# Varying a minibinder against pullulanase

Our target was pullulanase from Bacillaceae: MNIIEATIEKLDDPFGILTGDRYEIFLMLDVDQDDDLFSENGMMLKLIVVVEQSNYKIAQYDFIEKSTEKIVDFALDEEEKEPVLSYCKKLIAVEESEKSEMN

We started from this minibinder: SNAGREPVTGAARAREVIAAVLRERLREEGIYFDDRGIEILAELFFDKILLQQHIGSSDSVSEKLTDADVARLAQEIFEPAVVRRKAAQ

In silico complex, binder last:
């Protein structure tokens, strides 16, 4: 599973119902045509990642056909979760670094 | 199978149900959020529901919760949260 492009947004918790920081991440996927995940409409992985006391976890995720925005009923294999989370950690680190460098 | 029961809900449907609850309850409380704010809040409420219900992945929610379950849980989260928010003001 290859990641072509990504976006990230830190989510505010205006009612304080959760602990930790949460990030909404979209990963654009490059999927081989013979893979079950393949779609002519493109494939994205939407995640909510939680950061709490330097611990990271995937709170939720969806596979989404890019051009239609339709959620498809796929799950990450257990072997895929750690590499995906590792990529998200790097995105979060970059996002936080860019904010501290503003001006 | 769900014969004789309300349909179980998927993650996207669950967030739609939560958003509808939030729009109604926030209006009743006189609290304004734009559409993006409601979407974010629905995602946070959904995450809270998963934690409280010990559902380890959002891809399992359709096996465990109906639309009615999700709406009830969202209201149960909202009520004490809005009370705390008003008390802190």
């Amino acid at each position: 599973m290859n990641i072509i492009e990504a976006t990230i947004e830190k989510l505010d918790d205006p009612f304080g119902i959760l602990t930790g920081d949460r990030y909404e991440i979209f990963l654009m996927l490059d999927v081989d045509q013979d893979d079950d995940l393949f779609s002519e409409n493109g494939m994205m992985l939407k995640l909510i990642v939680v950061v709490e006391q330097s611990n990271y976890k995937i709170a939720q995720y969806d596979f989404i056909e890019k051009s239609t925005e339709k959620i498809v009923d796929f799950a990450l294999d257990e072997e895929e979760k750690e590499p995906v989370l590792s990529y998200c950690k790097k995105l979060i680190a970059v996002e936080e670094s860019e904010k501290s460098e503003m001006n | 199978s769900n014969a004789g029961r309300e349909p179980v809900t998927g993650a996207a449907r669950a967030r739609e149900v939560i958003a509808a609850v939030l729009r109604e309850r926030l209006r009743e409380e006189g609290i304004y959020f734009d559409d993006r704010g409601i979407e974010i809040l629905a995602e946070l409420f959904f995450d809270k529901i998963l934690l409280q219900q010990h559902i380890g992945s959002s891809d399992s929610v359709s096996e465990k919760l109906t639309d009615a379950d999700v709406a009830r849980l969202a209201q149960e989260i909202f009520e004490p949260a809005v009370v705390r928010r008003k008390a802190a003001q």

Every structure and binding effect described here was computed, and none was measured in an experiment.

## Along the target's Phe15 loop

The first design changed the binder's phenylalanine 33 to methionine, in a loop where the ring rested against the target's Pro14 and Phe15. The mutation made predicted binding much weaker. No reliable bound arrangement emerged, so we can only infer that the starting binder depended on that ring. The starting sequence remained the current lead.

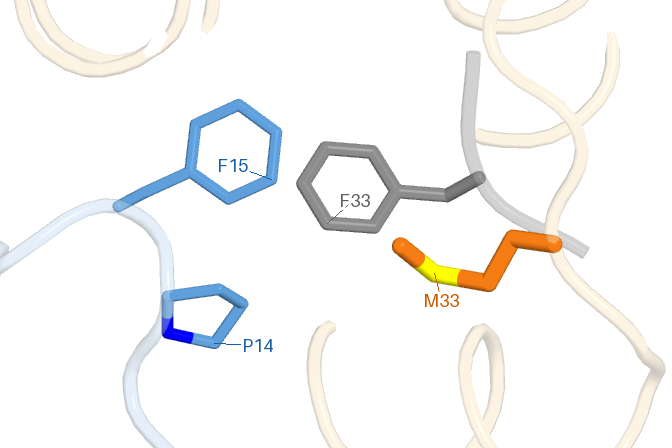
Phenylalanine 33 to methionine, with the old side chain in gray, the new one in orange and the target's Pro14 and Phe15 in blue. These views use one predicted model apiece and draw its polar contacts as dashes; the discussion ignores those that don't recur across predictions.

Next came lysine 48 to methionine, in the binder's second helix. The lysine lay against the target's Ile17 and Leu18 and hydrogen-bonded to the Ile17 backbone. Under this mutation, modelled affinity fell sharply. The binder could not be placed with confidence, perhaps because methionine lacks the amino group that made that bond.

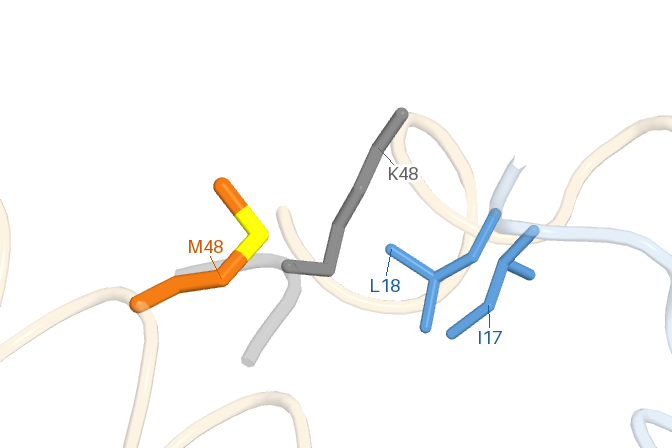
Lysine 48 to methionine, overlaid on the earlier pose beside the target's Ile17 and Leu18.

In the same helix, leucine 41 to arginine replaced a side chain touching the target's Pro14 and Phe15. As far as predicted binding went, this was highly detrimental. There was no dependable pose, but a charge probably sat badly against two nonpolar rings.

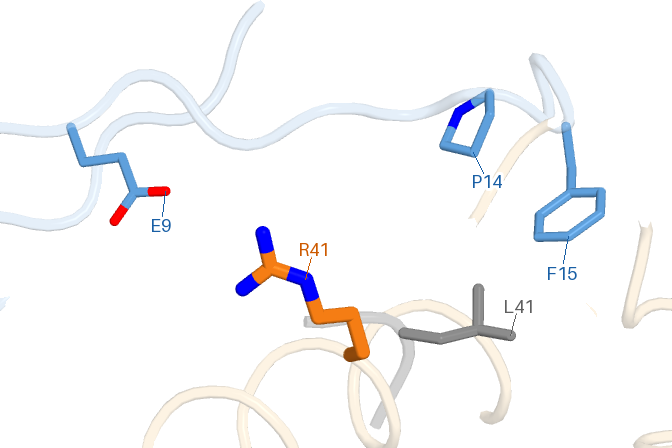
Leucine 41 to arginine, near the target's Glu9, Pro14 and Phe15.

In the binder's third helix, isoleucine 77 to tryptophan enlarged a residue that met the target's Ile17. The computed change in binding was a large decrease. Tryptophan found no steady partner, and despite gains elsewhere, the binder's Leu26 and Arg85 each lost a contact with the target loop. The bulky ring may have unsettled the surrounding packing.

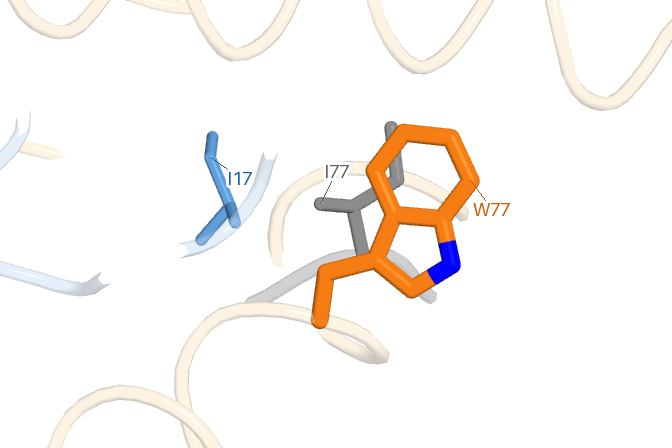
Isoleucine 77 to tryptophan, beside the target's Ile17.

## Around the target's Gln60 strand

Aspartate 59 to valine altered a binder loop residue that hydrogen-bonded to the target's Tyr61. In this variant, predicted recognition of the target was poorer. Valine only grazed the target's Tyr61, Asp62 and Asp73, and its inability to form a side-chain hydrogen bond was the likely cost.

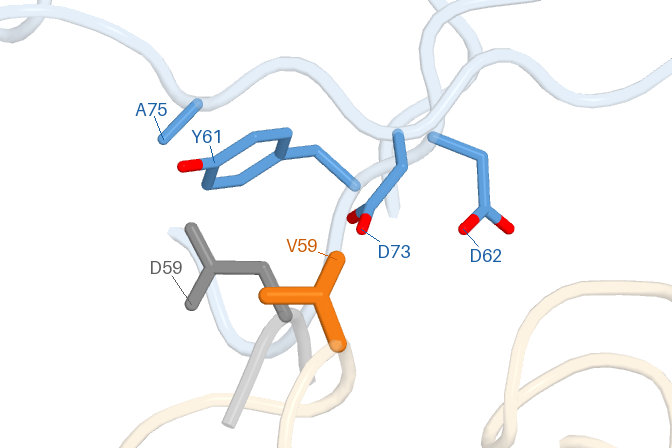
Aspartate 59 to valine, with the target's Tyr61, Asp62, Asp73 and Ala75.

Leucine 50 to tyrosine changed a second-helix residue that just brushed the target's Ala59 and Gln60. It made modelled binding much weaker. No convincing complex formed. Those faint contacts do not explain the loss, though tyrosine may have lacked room.

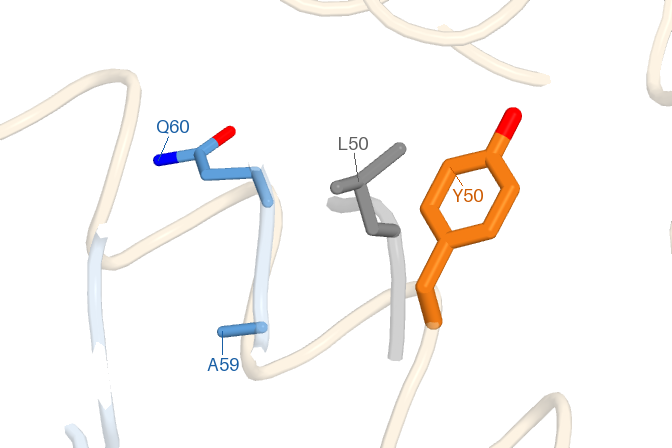
Leucine 50 to tyrosine, near the target's Ala59 and Gln60.

In the binder's first helix, alanine 11 to serine added a hydroxyl to a residue that scarcely reached the target's Asp62. Predicted affinity hardly moved. Serine stayed just as peripheral, which probably explains the tolerance, although the binder's Glu43 gained a hydrogen bond to the target's Gln60. The mutation was not kept.

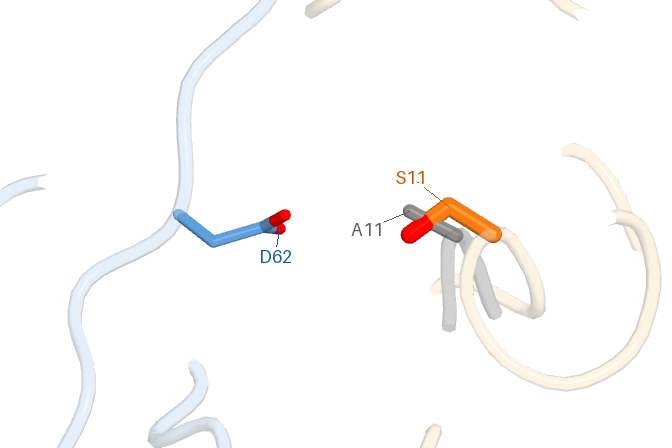
Alanine 11 to serine, beside the target's Asp62.

Phenylalanine 46 to tyrosine also added a hydroxyl, here to a second-helix ring lying against the target's Gln60. For computed binding, it was essentially neutral. Tyrosine made the same contact, so the hydroxyl apparently added little. The current lead was still the starting sequence.

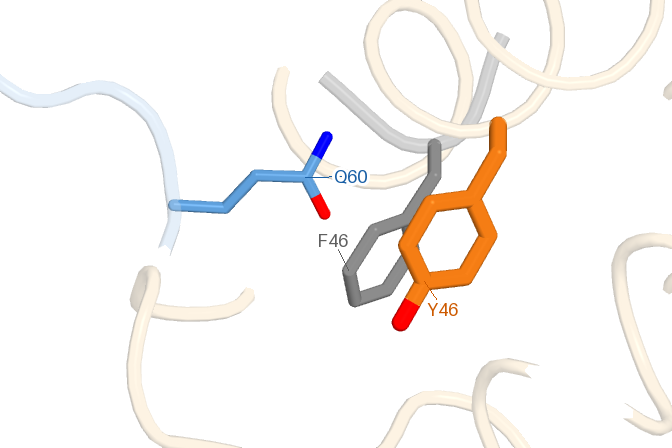
Phenylalanine 46 to tyrosine, against the target's Gln60.

## Around the target's Pro14 and Phe15 rings

Leucine 41 to phenylalanine put an aromatic ring where leucine met the target's Pro14 and Phe15. The predicted effect on binding was a steep decrease. Phenylalanine touched both residues too, so the contacts alone give no explanation. Taken with the arginine design, this suggests that the site favored leucine's size and shape.

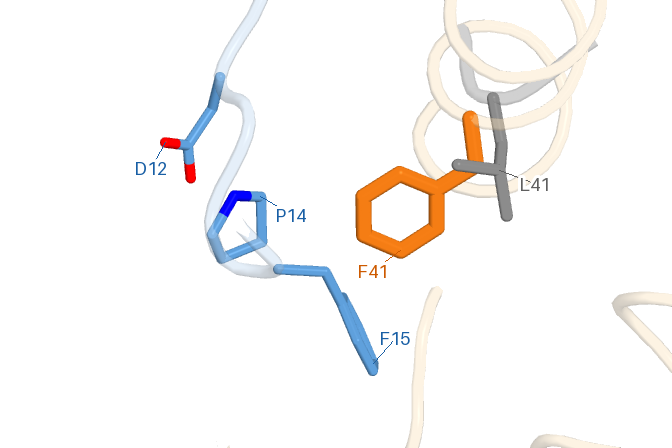
Leucine 41 to phenylalanine, with the target's Asp12, Pro14 and Phe15.

Arginine 85 to tyrosine changed a third-helix residue that hydrogen-bonded to the backbone of the target's Pro14 and leaned on Phe15. In this variant, modelled recognition was better. Tyrosine gave up the bond and packed against both rings. The binder's Phe78 also reached the target's Phe15, while its Glu43 gained contacts with the target's Ile48 and Gln60. Fuller nonpolar coverage of the loop probably helped, and this design became the current lead.

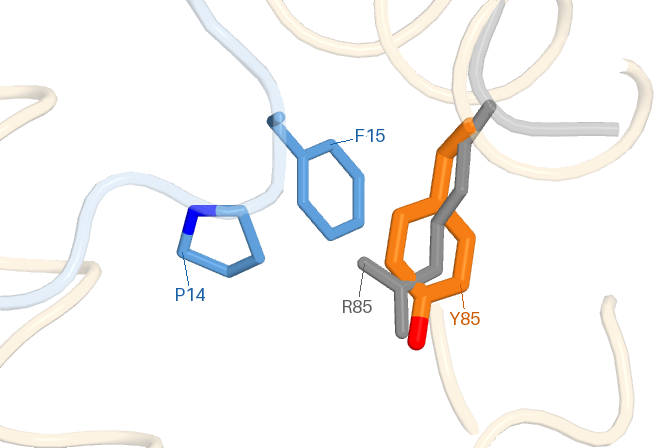
Arginine 85 to tyrosine at the target's Pro14 and Phe15, with the old binder overlaid on the new pose.

With Tyr85 in place, leucine 26 to lysine put a charge on a first-helix residue touching the target's Phe15. It made predicted binding little different and was not kept. Lysine held no steady contact, suggesting that the other residues around that ring were enough.

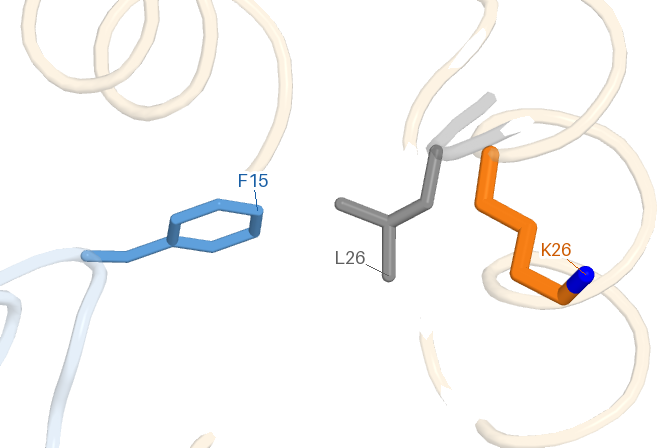
Leucine 26 to lysine, near the target's Phe15.

Alanine 81 to phenylalanine enlarged a third-helix residue that also sat against the target's Phe15. Under this mutation, computed affinity dropped a long way. The ring reached the target's Phe15 and Ile17, and some contacts appeared elsewhere, but the binder's Leu26, Phe33 and Ile40 each lost one. The added bulk probably wedged them away.

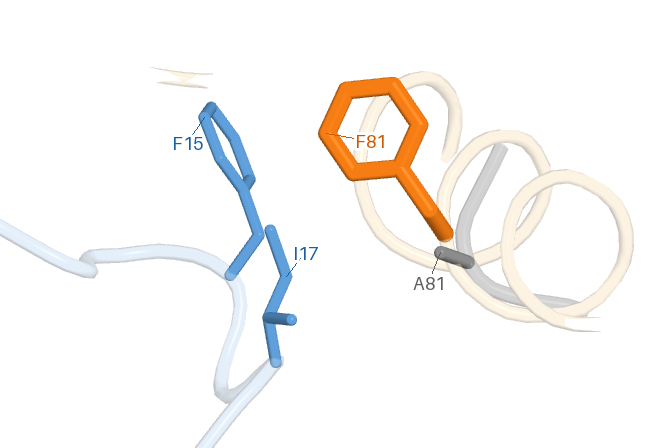
Alanine 81 to phenylalanine at the target's Phe15 and Ile17, with the old binder overlaid on the new pose.

## The binder's second helix and loops

Leucine 44 to tryptophan changed a second-helix residue nestled among the target's Leu11, Asp13 and Leu18. For predicted binding, it was severely detrimental. Tryptophan kept those partners, added the target's Asp12, Ile17 and Arg22, and hydrogen-bonded to the Asp12 backbone. Touching more residues may simply have reflected crowding.

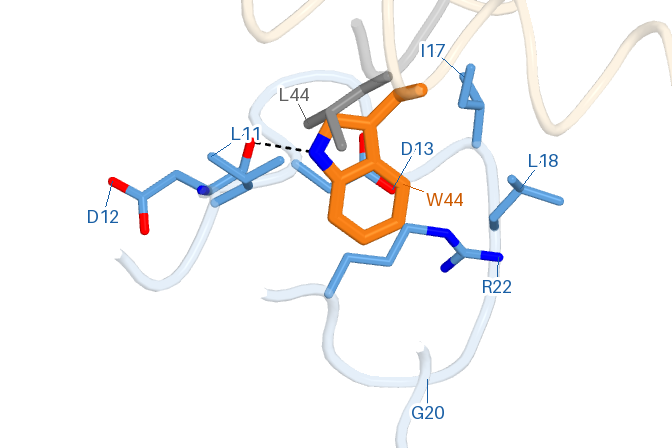
Leucine 44 to tryptophan, among the target's Leu11, Asp12, Asp13, Ile17, Leu18 and Arg22.

Phenylalanine 46 to serine removed the ring resting on the target's Gln60. The computed change in binding was negligible. Serine hardly reached that glutamine, but the binder's Leu50 now packed against it, perhaps compensating. The current lead retained phenylalanine.

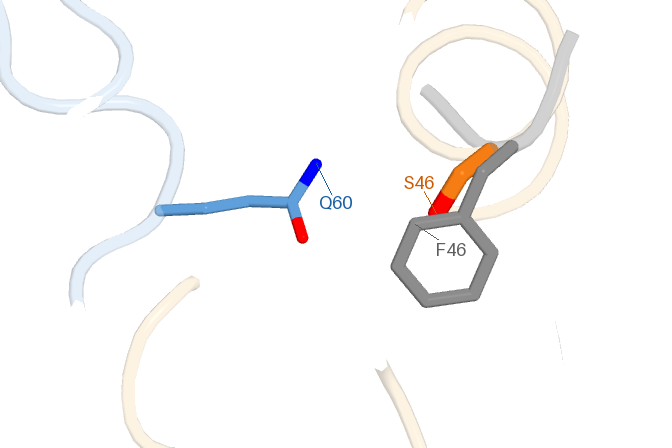
Phenylalanine 46 to serine, beside the target's Gln60.

Phenylalanine 33 to methionine then returned, again replacing a ring on the target's Pro14 and Phe15. In this variant, predicted recognition was essentially intact. Methionine only skimmed the target's Phe15, and the binder's Leu41 lost touch with Pro14 on the target. Only Tyr85 distinguished this design from the first, so its packing on the same two rings plausibly made Phe33 dispensable. Methionine was not carried forward.

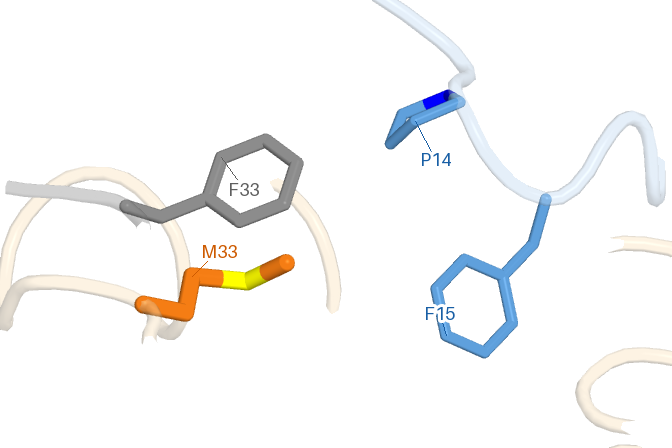
Phenylalanine 33 to methionine, with the target's Pro14 and Phe15.

Leucine 44 to lysine introduced a charge where leucine met the target's Leu11, Asp13 and Leu18. It made modelled binding much weaker. No trustworthy pose resulted. Together with the tryptophan design, this points to a site suited to a medium-sized nonpolar side chain, despite the nearby aspartate.

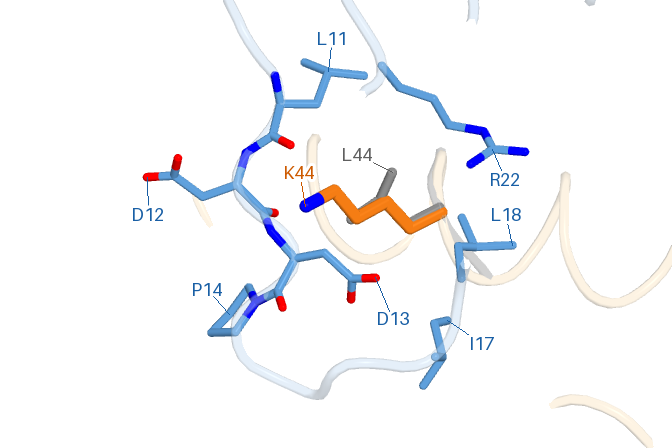
Leucine 44 to lysine, overlaid on the earlier pose among target residues including Leu11, Asp13, Leu18 and Arg22.

Next door, glutamate 43 to isoleucine replaced a residue that formed a salt bridge with the target's Lys46, touched Ile48 and hydrogen-bonded to Gln60. Under this mutation, predicted affinity rose sharply. Isoleucine lost the salt bridge but packed against the target's Ile48, with a backbone hydrogen bond to Gln60. Farther off, the binder's Asn2, Arg5 and Ala12 engaged the target's Asp36, Asp77 and Ile71, respectively. A nonpolar side chain probably suited this patch better, and it may have relieved repulsion from the target's Glu24. This design became the current lead.

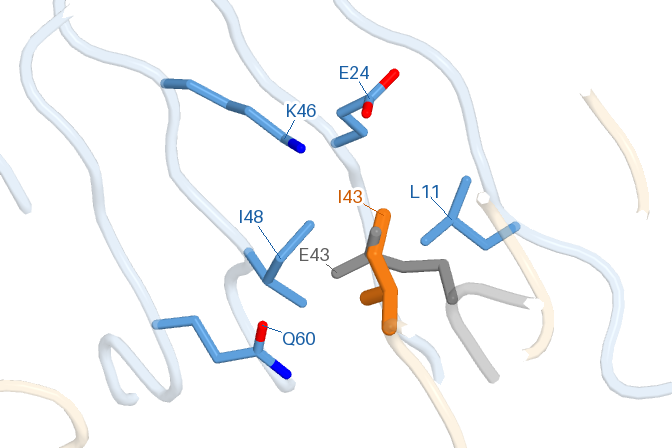
Glutamate 43 to isoleucine, with the target's Leu11, Glu24, Lys46, Ile48 and Gln60.

Glutamate 6 to lysine reversed a charge in the binder's opening loop, in light contact with the target's Asp73, Phe74 and Ala75. As far as computed binding went, it was about neutral and was not kept. The binder's Asn2 lost contact with the target's Asp36, while lysine remained on the fringe, probably too loosely engaged for its charge to matter.

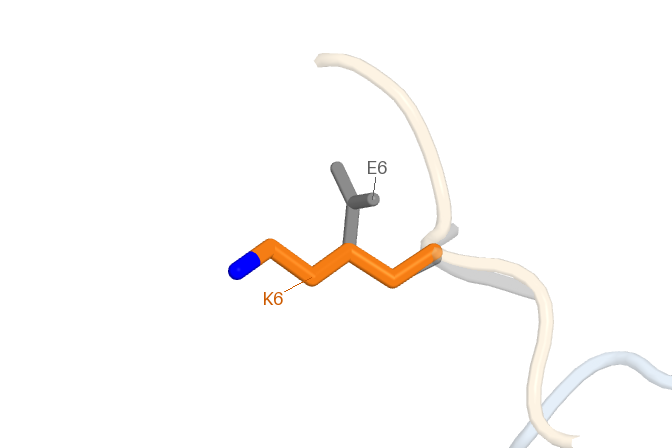
Glutamate 6 to lysine, with no target residue near enough to be drawn.

## What the target wanted

The best design overall combined arginine 85 to tyrosine with glutamate 43 to isoleucine. Its interface was modelled with confidence, and its predicted binding was far better than that of the starting binder.

Its sequence was: SNAGREPVTGAARAREVIAAVLRERLREEGIYFDDRGIEILAILFFDKILLQQHIGSSDSVSEKLTDADVARLAQEIFEPAVVRYKAAQ

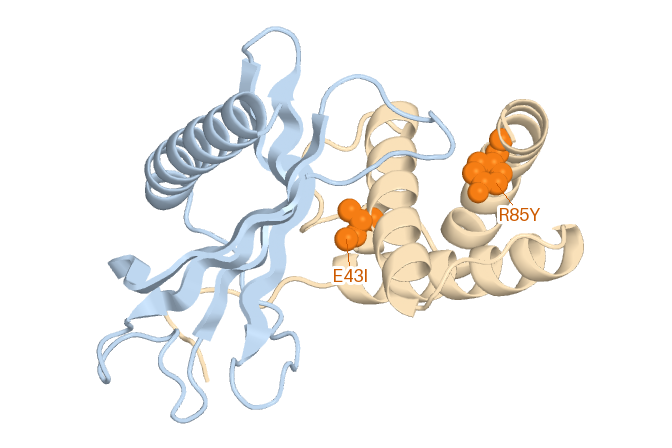
The final complex, with the target in pale blue, the binder in pale orange and the side chains that differ from the start as orange spheres.

The predictions favored a closely fitted nonpolar surface against the target's loop from Leu11 to Leu18. On the binder, that meant leucines at 41 and 44, isoleucine at 77, a small alanine at 81 and tyrosine at 85, with Phe33 important when that tyrosine was absent. Facing the target's Ile48, they preferred isoleucine at binder position 43, even at the price of a salt bridge.

They also favored keeping the hydrogen-bonding side chains of the binder's Lys48 and Asp59. Its Arg15, Arg36 and Asp47 formed salt bridges in both the starting and final models, but were never varied. Binder positions 6, 11, 26 and 46 tolerated the substitutions tried.

What the predictions disfavored was a positive charge at binder position 41 or 44, or a bulky aromatic ring at 41, 44, 50, 77 or 81. Against this target, fit appeared to matter more than how many residues a side chain could reach.